# Mutating a nanobody against a chalcone isomerase domain-containing protein

The target is a chalcone isomerase domain-containing protein from Pseudoalteromonas.

Target sequence: MYKRQGNYSAGTHPIKFKLTYLRDFEAKEIVKATNEQWEHLGKKGLADKYDSKLLSIWPDIKKGDSLTLITNEQGMSTFYHNDEKIGEINEPQFSSDFLAIWLDKKTSEPKLRKQLLGN

Starting nanobody, numbered sequentially: DVQLVESGGGSVQAGGSLRLSCAASGKTSSLLVMGWFRQAPGKEREGVAAGIRYGGGTYYADSVKGRFTVSLDNAENTVYLQMNSLKPEDTALYYCAAADSIEIIEDGIFEWDYWGQGTQVTVSS

Predicted complex (target, then binder):
């Protein structure tokens, strides 16, 4: 009997994924948190690959702001701050690695259950 | 536009099992998450289980954990709910839900985009 052991991978595009923040954050704090979550998931080397680019496109966040990831049909990522386009990451693997922070079975973000189910 | 059709509801004795199915049709290629809700007479609708497509996590209400299993068939755009060890308090109208975007806010409730009509599950003692 086969058991599902897969890590999350974006299986279809386009994808829209929106994060709304309830506190202020500096961009460097968000990048640091992203890298910590990739480390938790066992995804090595992503900081070296993406930190410079993420710092160049992610702004400091004010309470109530959102960051939205939208992918195109080819899986390339565009970020929006609120409704304003702020940059692109033209690496198709990025969206799978980024979304896994919330969507993978091994995520350390436990609030998704409460938000999906309301309990 | 996406349509959700539930099936598999019915009446069983306590301790029995049922398997619910929900097939999605229409523009299903963008669906990211599918799940199950239920509403008993006189109660608020509550989330039961959810699954993230394509290798994502599965999530359960505490009241059903260990008894219910959600699973997804990504190729058939179908979500299942295997319900074992059923109790009279599981009696409810069970709804399928799906979404093609995910919005996360720290204290907010996720908004599901599509809903089925529901299928009745009745568990007698």
């Amino acid at each position: 009997m086969y058991k599902r052991q897969g890590n999350y991978s974006a299986g279809t595009h386009p994808i829209k994924f929106k994060l709304t923040y309830l506190r202020d954050f500096e961009a460097k704090e968000i990048v640091k948190a992203t890298n910590e979550q990739w480390e938790h998931l066992g995804k090595k080397g992503l900081a070296d690959k993406y930190d410079s680019k993420l710092l160049s496109i992610w702004p400091d966040i004010k309470k109530g702001d959102s960051l939205t990831l939208i992918t195109n049909e080819q899986g390339m990522s565009t970020f929006y701050h609120n409704d304003e386009k702020i940059g692109e990451i033209n690496e198709p693997q990025f969206s799978s690695d980024f979304l896994a922070i919330w969507l993978d079975k091994k995520t350390s973000e436990p609030k998704l259950r409460k938000q999906l189910l309301g309990n | 536009d996406v349509q959700l059709v539930e099936s598999g509801g019915g009446s069983v004795q306590a301790g029995g099992s049922l398997r619910l199915s929900c097939a999605a049709s229409g523009k299903t290629s963008s669906l990211l998450v599918m799940g199950w809700f239920r509403q008993a007479p006189g109660k608020e609708r509550e989330g039961v289980a959810a699954g993230i497509r394509y290798g994502g996590g599965t999530y359960y209400a505490d009241s059903v954990k260990g008894r219910f299993t959600v699973s997804l068939d990504n190729a058939e755009n179908t979500v299942y709910l295997q319900m074992n060890s059923l109790k009279p308090e599981d009696t409810a109208l069970y709804y399928c839900a799906a979404a093609d975007s995910i919005e996360i806010i720290e204290d907010g409730i996720f908004e599901w985009d599509y809903w089925g009509q529901g299928t009745q599950v009745t568990v007698s003692s």

All structures and binding effects here are computed rather than measured.

## Mutant 1: I109T

Q: Could you tell me whether I109T improves affinity?

A: No, predicted affinity is steady. The binder's Ile109, in CDR3, only grazes target Gln115 and Gly118, and the smaller, polar threonine still brushes Gln115. There seems to be little packing to lose. The starting design remains the running best.

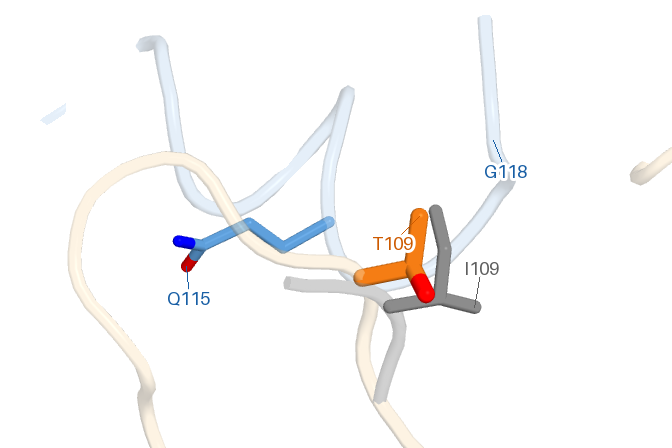
I109T near target Gln115 and Gly118, with the old side chain gray, the new one orange and target residues blue. Throughout, dashed lines are the polar contacts of just the one model drawn; some don't hold up in repeat predictions, and the text doesn't count them.

## Mutant 2: Y54S and G57R

Q: If the binder carried Y54S and G57R, would binding strengthen?

A: No, it is predicted to weaken. In CDR2, Tyr54 and Gly57 make backbone hydrogen bonds to target Ser9 and Leu103, respectively. The mutant cannot be placed reliably on the target. Arginine may crowd a spot that suits glycine, but the pair does not isolate either mutation.

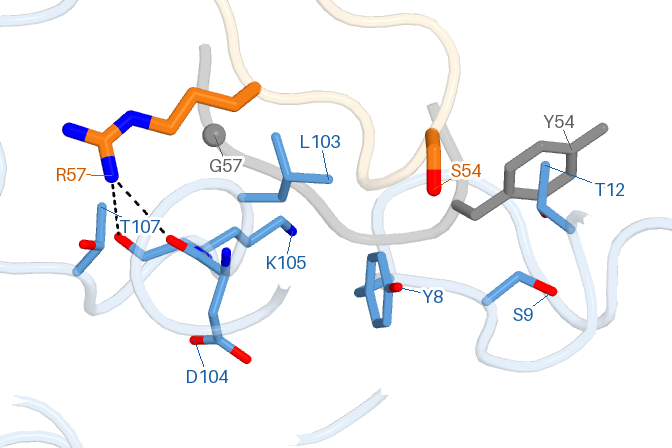
Y54S and G57R, with target residues including Ser9 and Leu103.

## Mutant 3: L32I

Q: Is the effect of L32I on affinity positive, negative or null?

A: Null, by prediction. Leucine and isoleucine at this CDR1 position both rest against target Ile15, as suits two similar hydrophobic side chains. Binder Tyr59 gains a hydrogen bond to target Ser108, without evident benefit.

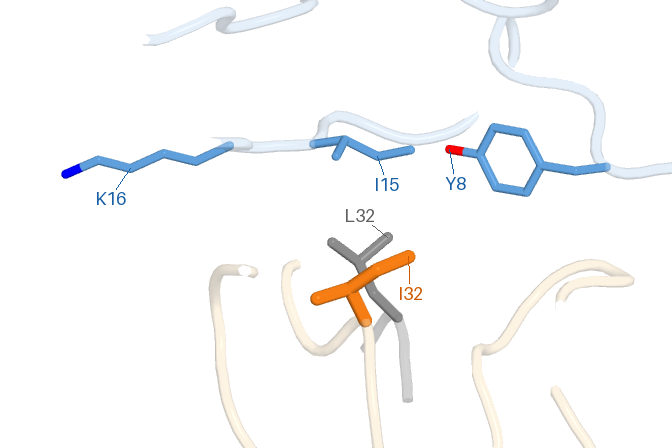
L32I beside target Tyr8, Ile15 and Lys16.

## Mutant 4: Y54N and E103I

Q: Is the Y54N, E103I mutant worth synthesizing for tighter binding?

A: Probably not; modelled binding looks unchanged. Asn54 trades the backbone bond with target Ser9 for packing against Thr12 and Ile15. In CDR3, Glu103 lies against target Lys18, whereas isoleucine only skims Lys18 and Thr20.

Elsewhere, binder Tyr59 gains contact with target Glu109, while binder Gly57, Ile102 and Ile105 give up contacts. The gains and losses may offset each other.

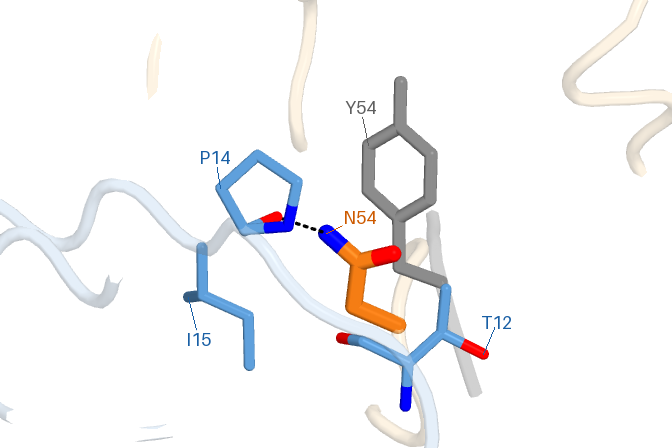
Y54N near target Thr12, Pro14 and Ile15, with the old binder overlaid on the new pose.

## Mutant 5: F110Y

Q: How does F110Y affect affinity?

A: It has no discernible predicted effect. Phe110, in CDR3, packs against target Gln115 and Leu116 and shares a backbone hydrogen bond with Gln115. Tyrosine keeps that bond and the Leu116 contact. The Gln115 packing goes, as does that of binder Ile105 on target Thr20, apparently at little cost.

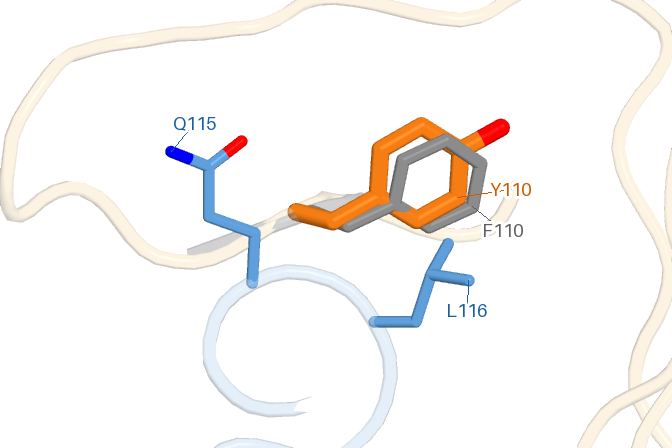
F110Y beside target Gln115 and Leu116.

## Mutant 6: W112V

Q: Could you tell me whether W112V improves affinity?

A: No, predicted affinity drops sharply. Trp112, in CDR3, both lies against target Leu116 and hydrogen-bonds to its backbone. Valine has neither the broad ring nor the side-chain NH, which probably explains the loss, although the mutant yields no trustworthy pose to inspect.

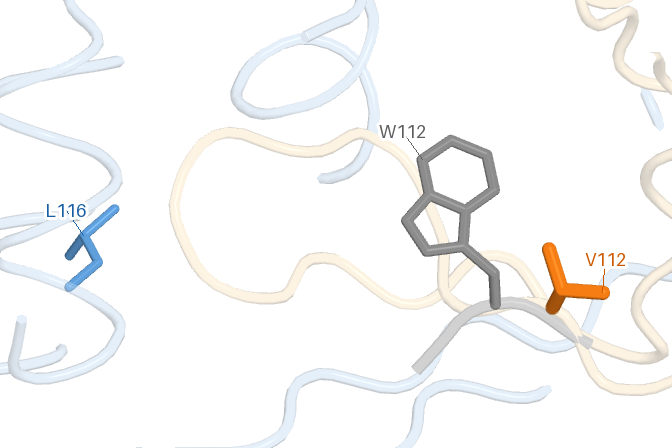
W112V with target Leu116.

## Mutant 7: E103D

Q: If the binder carried E103D, would binding strengthen?

A: No, it is expected to stay about the same. The shorter aspartate keeps the packing against target Lys18 and adds a salt bridge to it, while binder Tyr59 picks up target Ser108. Salt bridges compete with water, which may be why this one earns nothing.

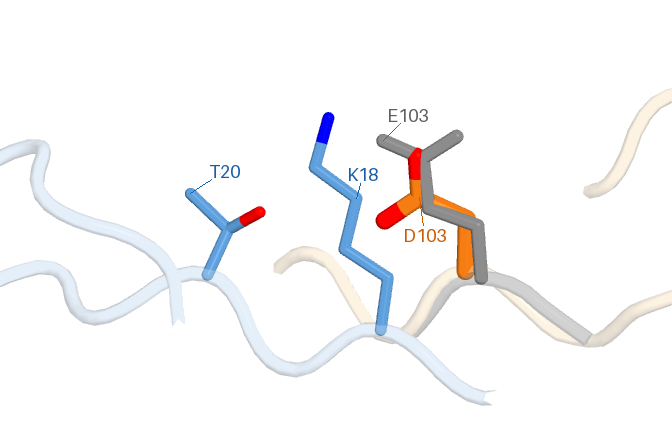
E103D beside target Lys18 and Thr20.

## Mutant 8: Y54H and I109S

Q: Is the effect of Y54H with I109S positive, negative or null?

A: Null, as computed. His54 preserves the backbone bond to target Ser9 and adds contact with Gly11. Ser109 grazes target Gln115 but no longer reaches Gly118, again suggesting that this side chain matters little.

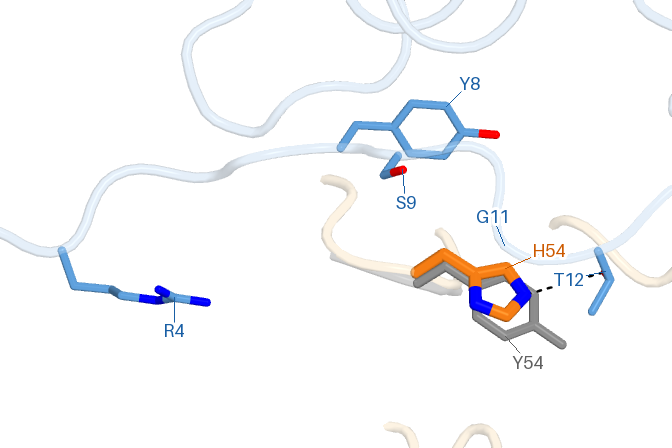
Y54H among target Arg4, Tyr8, Ser9, Gly11 and Thr12.

## Mutant 9: I109L

Q: Is I109L worth synthesizing for tighter binding?

A: Probably not; predicted binding is unchanged. Leucine makes the same glancing contacts with target Gln115 and Gly118 as isoleucine. Polar and hydrophobic replacements fare alike here, and the starting design is still the running best.

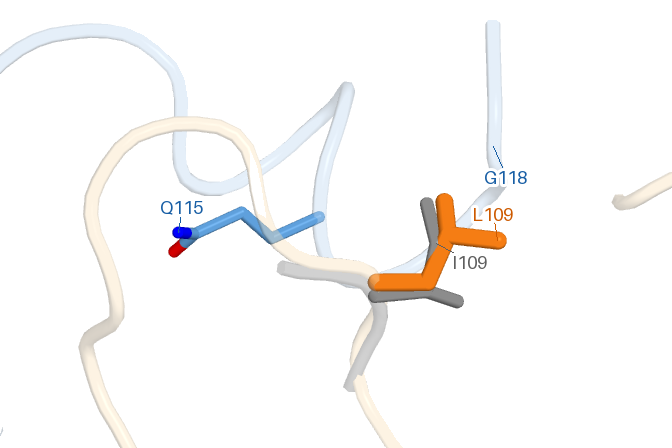
I109L near target Gln115 and Gly118.

## Mutant 10: Y54S and I105V

Q: How do Y54S and I105V together affect affinity?

A: Predicted affinity increases, and both mutations enter the running best. Ser54 keeps the backbone bond to target Ser9. In CDR3, Val105 packs against target Thr20 and bonds through its backbone to Gln115, just as isoleucine does.

Binder Tyr59 gains contact with target Glu109, but it also does so in mutant 4 without benefit. The contacts do not explain the gain, and neither mutation can be credited alone.

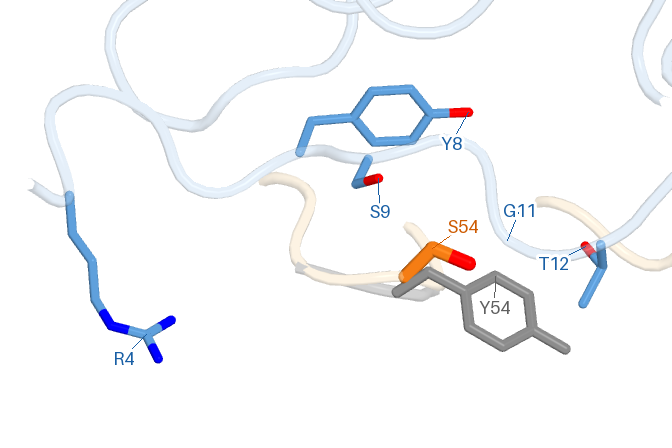
Y54S among target Arg4, Tyr8, Ser9, Gly11 and Thr12.

## Mutant 11: S54L

Q: Could you tell me whether S54L improves on the running best?

A: No, predicted affinity drops. Leu54 settles against target Thr12 and loses serine's backbone bond to Ser9. A small polar residue may suit this target loop better. The lost bond is unlikely to be the whole story, since mutant 4 tolerates its absence.

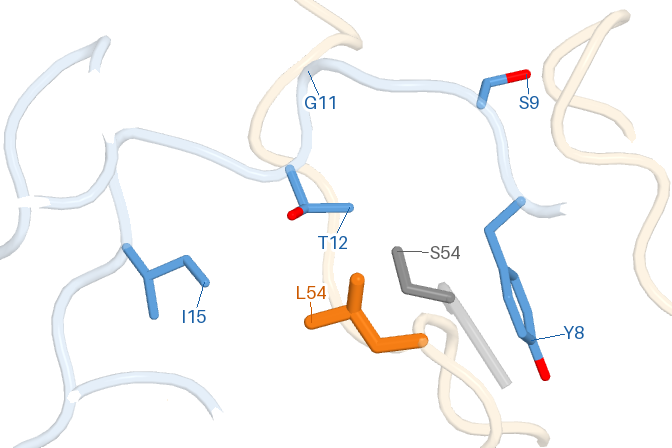
S54L with target residues including Ser9, Thr12 and Ile15.

## Mutant 12: V105S and F110Y

Q: If the binder carried V105S and F110Y, would binding strengthen?

A: No, modelled binding stays about the same. Ser105 retains valine's contact with target Thr20 and its backbone bond to Gln115, so a hydrophobic side chain seems optional. Tyr110 still lies against target Gln115 and Leu116, though its own backbone bond to Gln115 is gone.

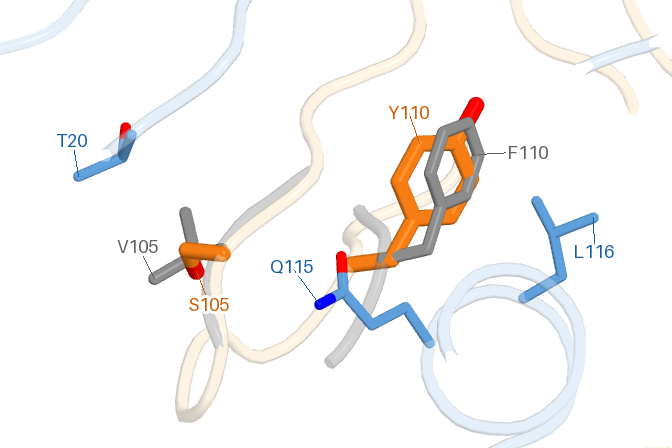
V105S and F110Y with target Thr20, Gln115 and Leu116.

## Mutant 13: I104V and V105I

Q: Is the effect of I104V with V105I positive, negative or null?

A: The predicted effect is null. Ile104, in CDR3, pairs its backbone with target strand residues Lys18 and Thr20, and its side chain meets Phe17, Leu19 and Trp102. The shorter valine keeps all but Trp102, which may be enough. Ile105 makes the same contacts as Val105, while binder Tyr59 loses target Glu109.

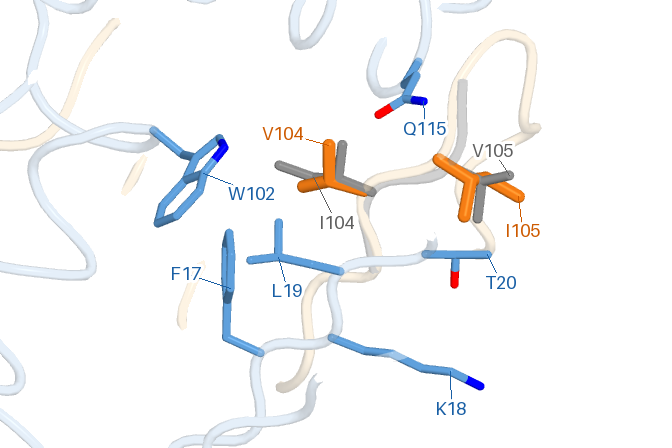
I104V and V105I with target Phe17, Lys18, Leu19, Thr20, Trp102 and Gln115.

## Mutant 14: V105L

Q: Is V105L worth synthesizing for tighter binding?

A: No, it is predicted to bind worse. Leucine keeps the packing against target Thr20 and the backbone bond to Gln115, so the contacts offer no explanation. Equally large isoleucine is tolerated in mutant 13, which hints at shape, though a second mutation clouds that comparison.

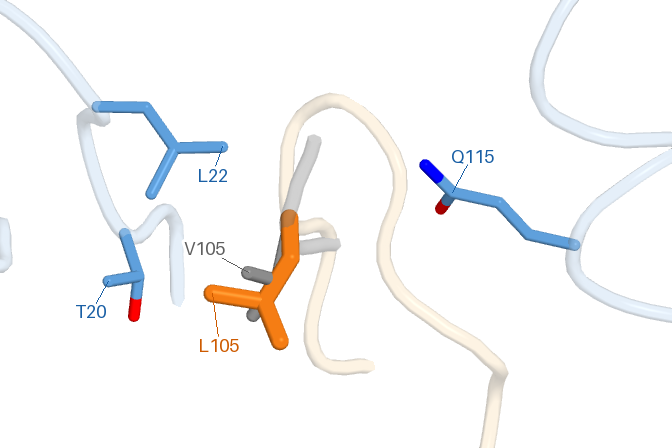
V105L near target Thr20, Leu22 and Gln115.

## Mutant 15: L32Q

Q: How does L32Q affect affinity?

A: Predicted affinity increases greatly, and L32Q joins the running best. Leu32 packs only against target Ile15. Glutamine keeps that contact, reaches Lys16 and hydrogen-bonds to its backbone. The amide probably satisfies a polar group on the target strand, which neither leucine nor isoleucine can do.

CDR2 also rearranges and may contribute. Binder Ile52 leaves target Tyr8 and Leu103 for Leu116. Binder Ser54 exchanges its bond with target Ser9 for one to the Thr12 backbone, and meets Ile15.

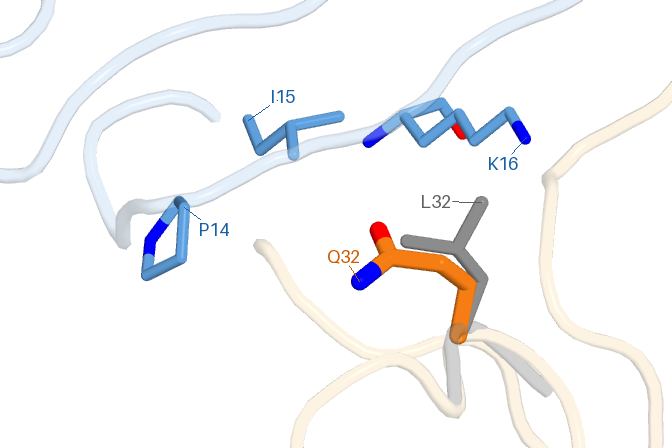
L32Q beside target Pro14, Ile15 and Lys16, with the old binder overlaid on the new pose.

## Mutant 16: F110V

Q: Could you tell me whether F110V improves affinity?

A: Yes, predicted affinity improves, and the mutation is kept. Phe110 has a backbone bond to target Gln115 and packs against Leu116, whereas valine simply rests on Gln115. These contacts do not account for the gain. Perhaps the smaller side chain lets CDR3 settle more comfortably against the target helix.

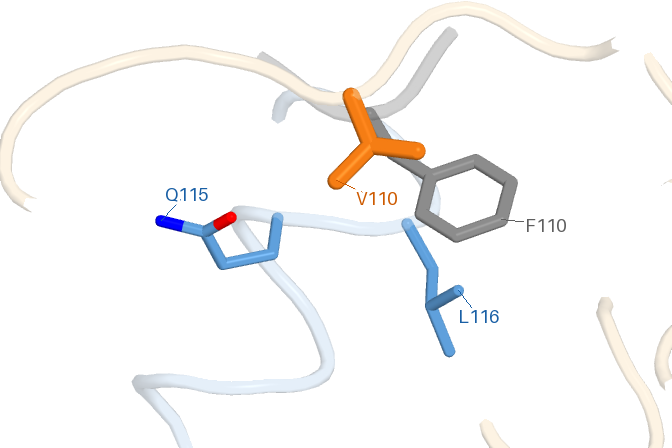
F110V beside target Gln115 and Leu116.

## What this target wants

The best design carries L32Q, Y54S, I105V and F110V. It is predicted to bind far better than the start, with a confidently modelled interface.

Final sequence: DVQLVESGGGSVQAGGSLRLSCAASGKTSSLQVMGWFRQAPGKEREGVAAGIRSGGGTYYADSVKGRFTVSLDNAENTVYLQMNSLKPEDTALYYCAAADSIEIVEDGIVEWDYWGQGTQVTVSS

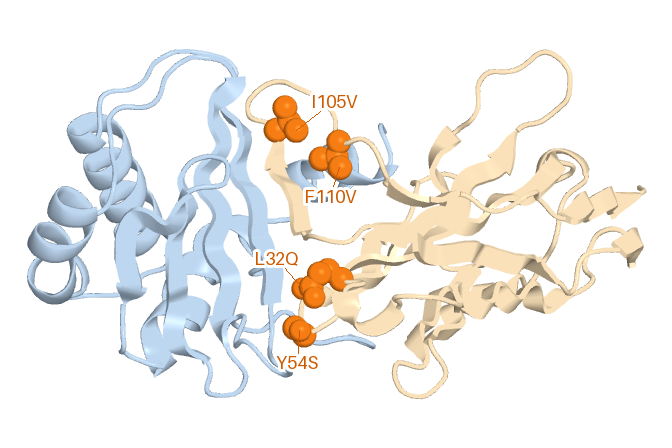
The final complex, with the target pale blue, the binder pale orange and the mutated side chains as orange spheres.

The predictions favor a binder that holds both a strand and a helix of the target. Binder Ile102, Ile104 and Glu106 pair their backbones with target Lys16, Lys18 and Thr20, while the two isoleucines cover the hydrophobic patch around Phe17. Glutamine at binder position 32 adds a side-chain hydrogen bond to that strand and brings the largest predicted gain.

On the helix, binder Ile52, Tyr59 and Trp112 gather around target Leu116, and binder Asp62 forms a salt bridge with target Arg113. Of these, only Trp112 is tested, and the predictions strongly favor keeping its large, hydrogen-bonding ring.

Elsewhere on the binder, they favor compact side chains: serine at 54 together with valine at 105, and valine at 110. Positions 103 and 109 seem indifferent to the replacements tried. The predictions argue against leucine at 54 or 105, valine at 112 and, less certainly, arginine at 57.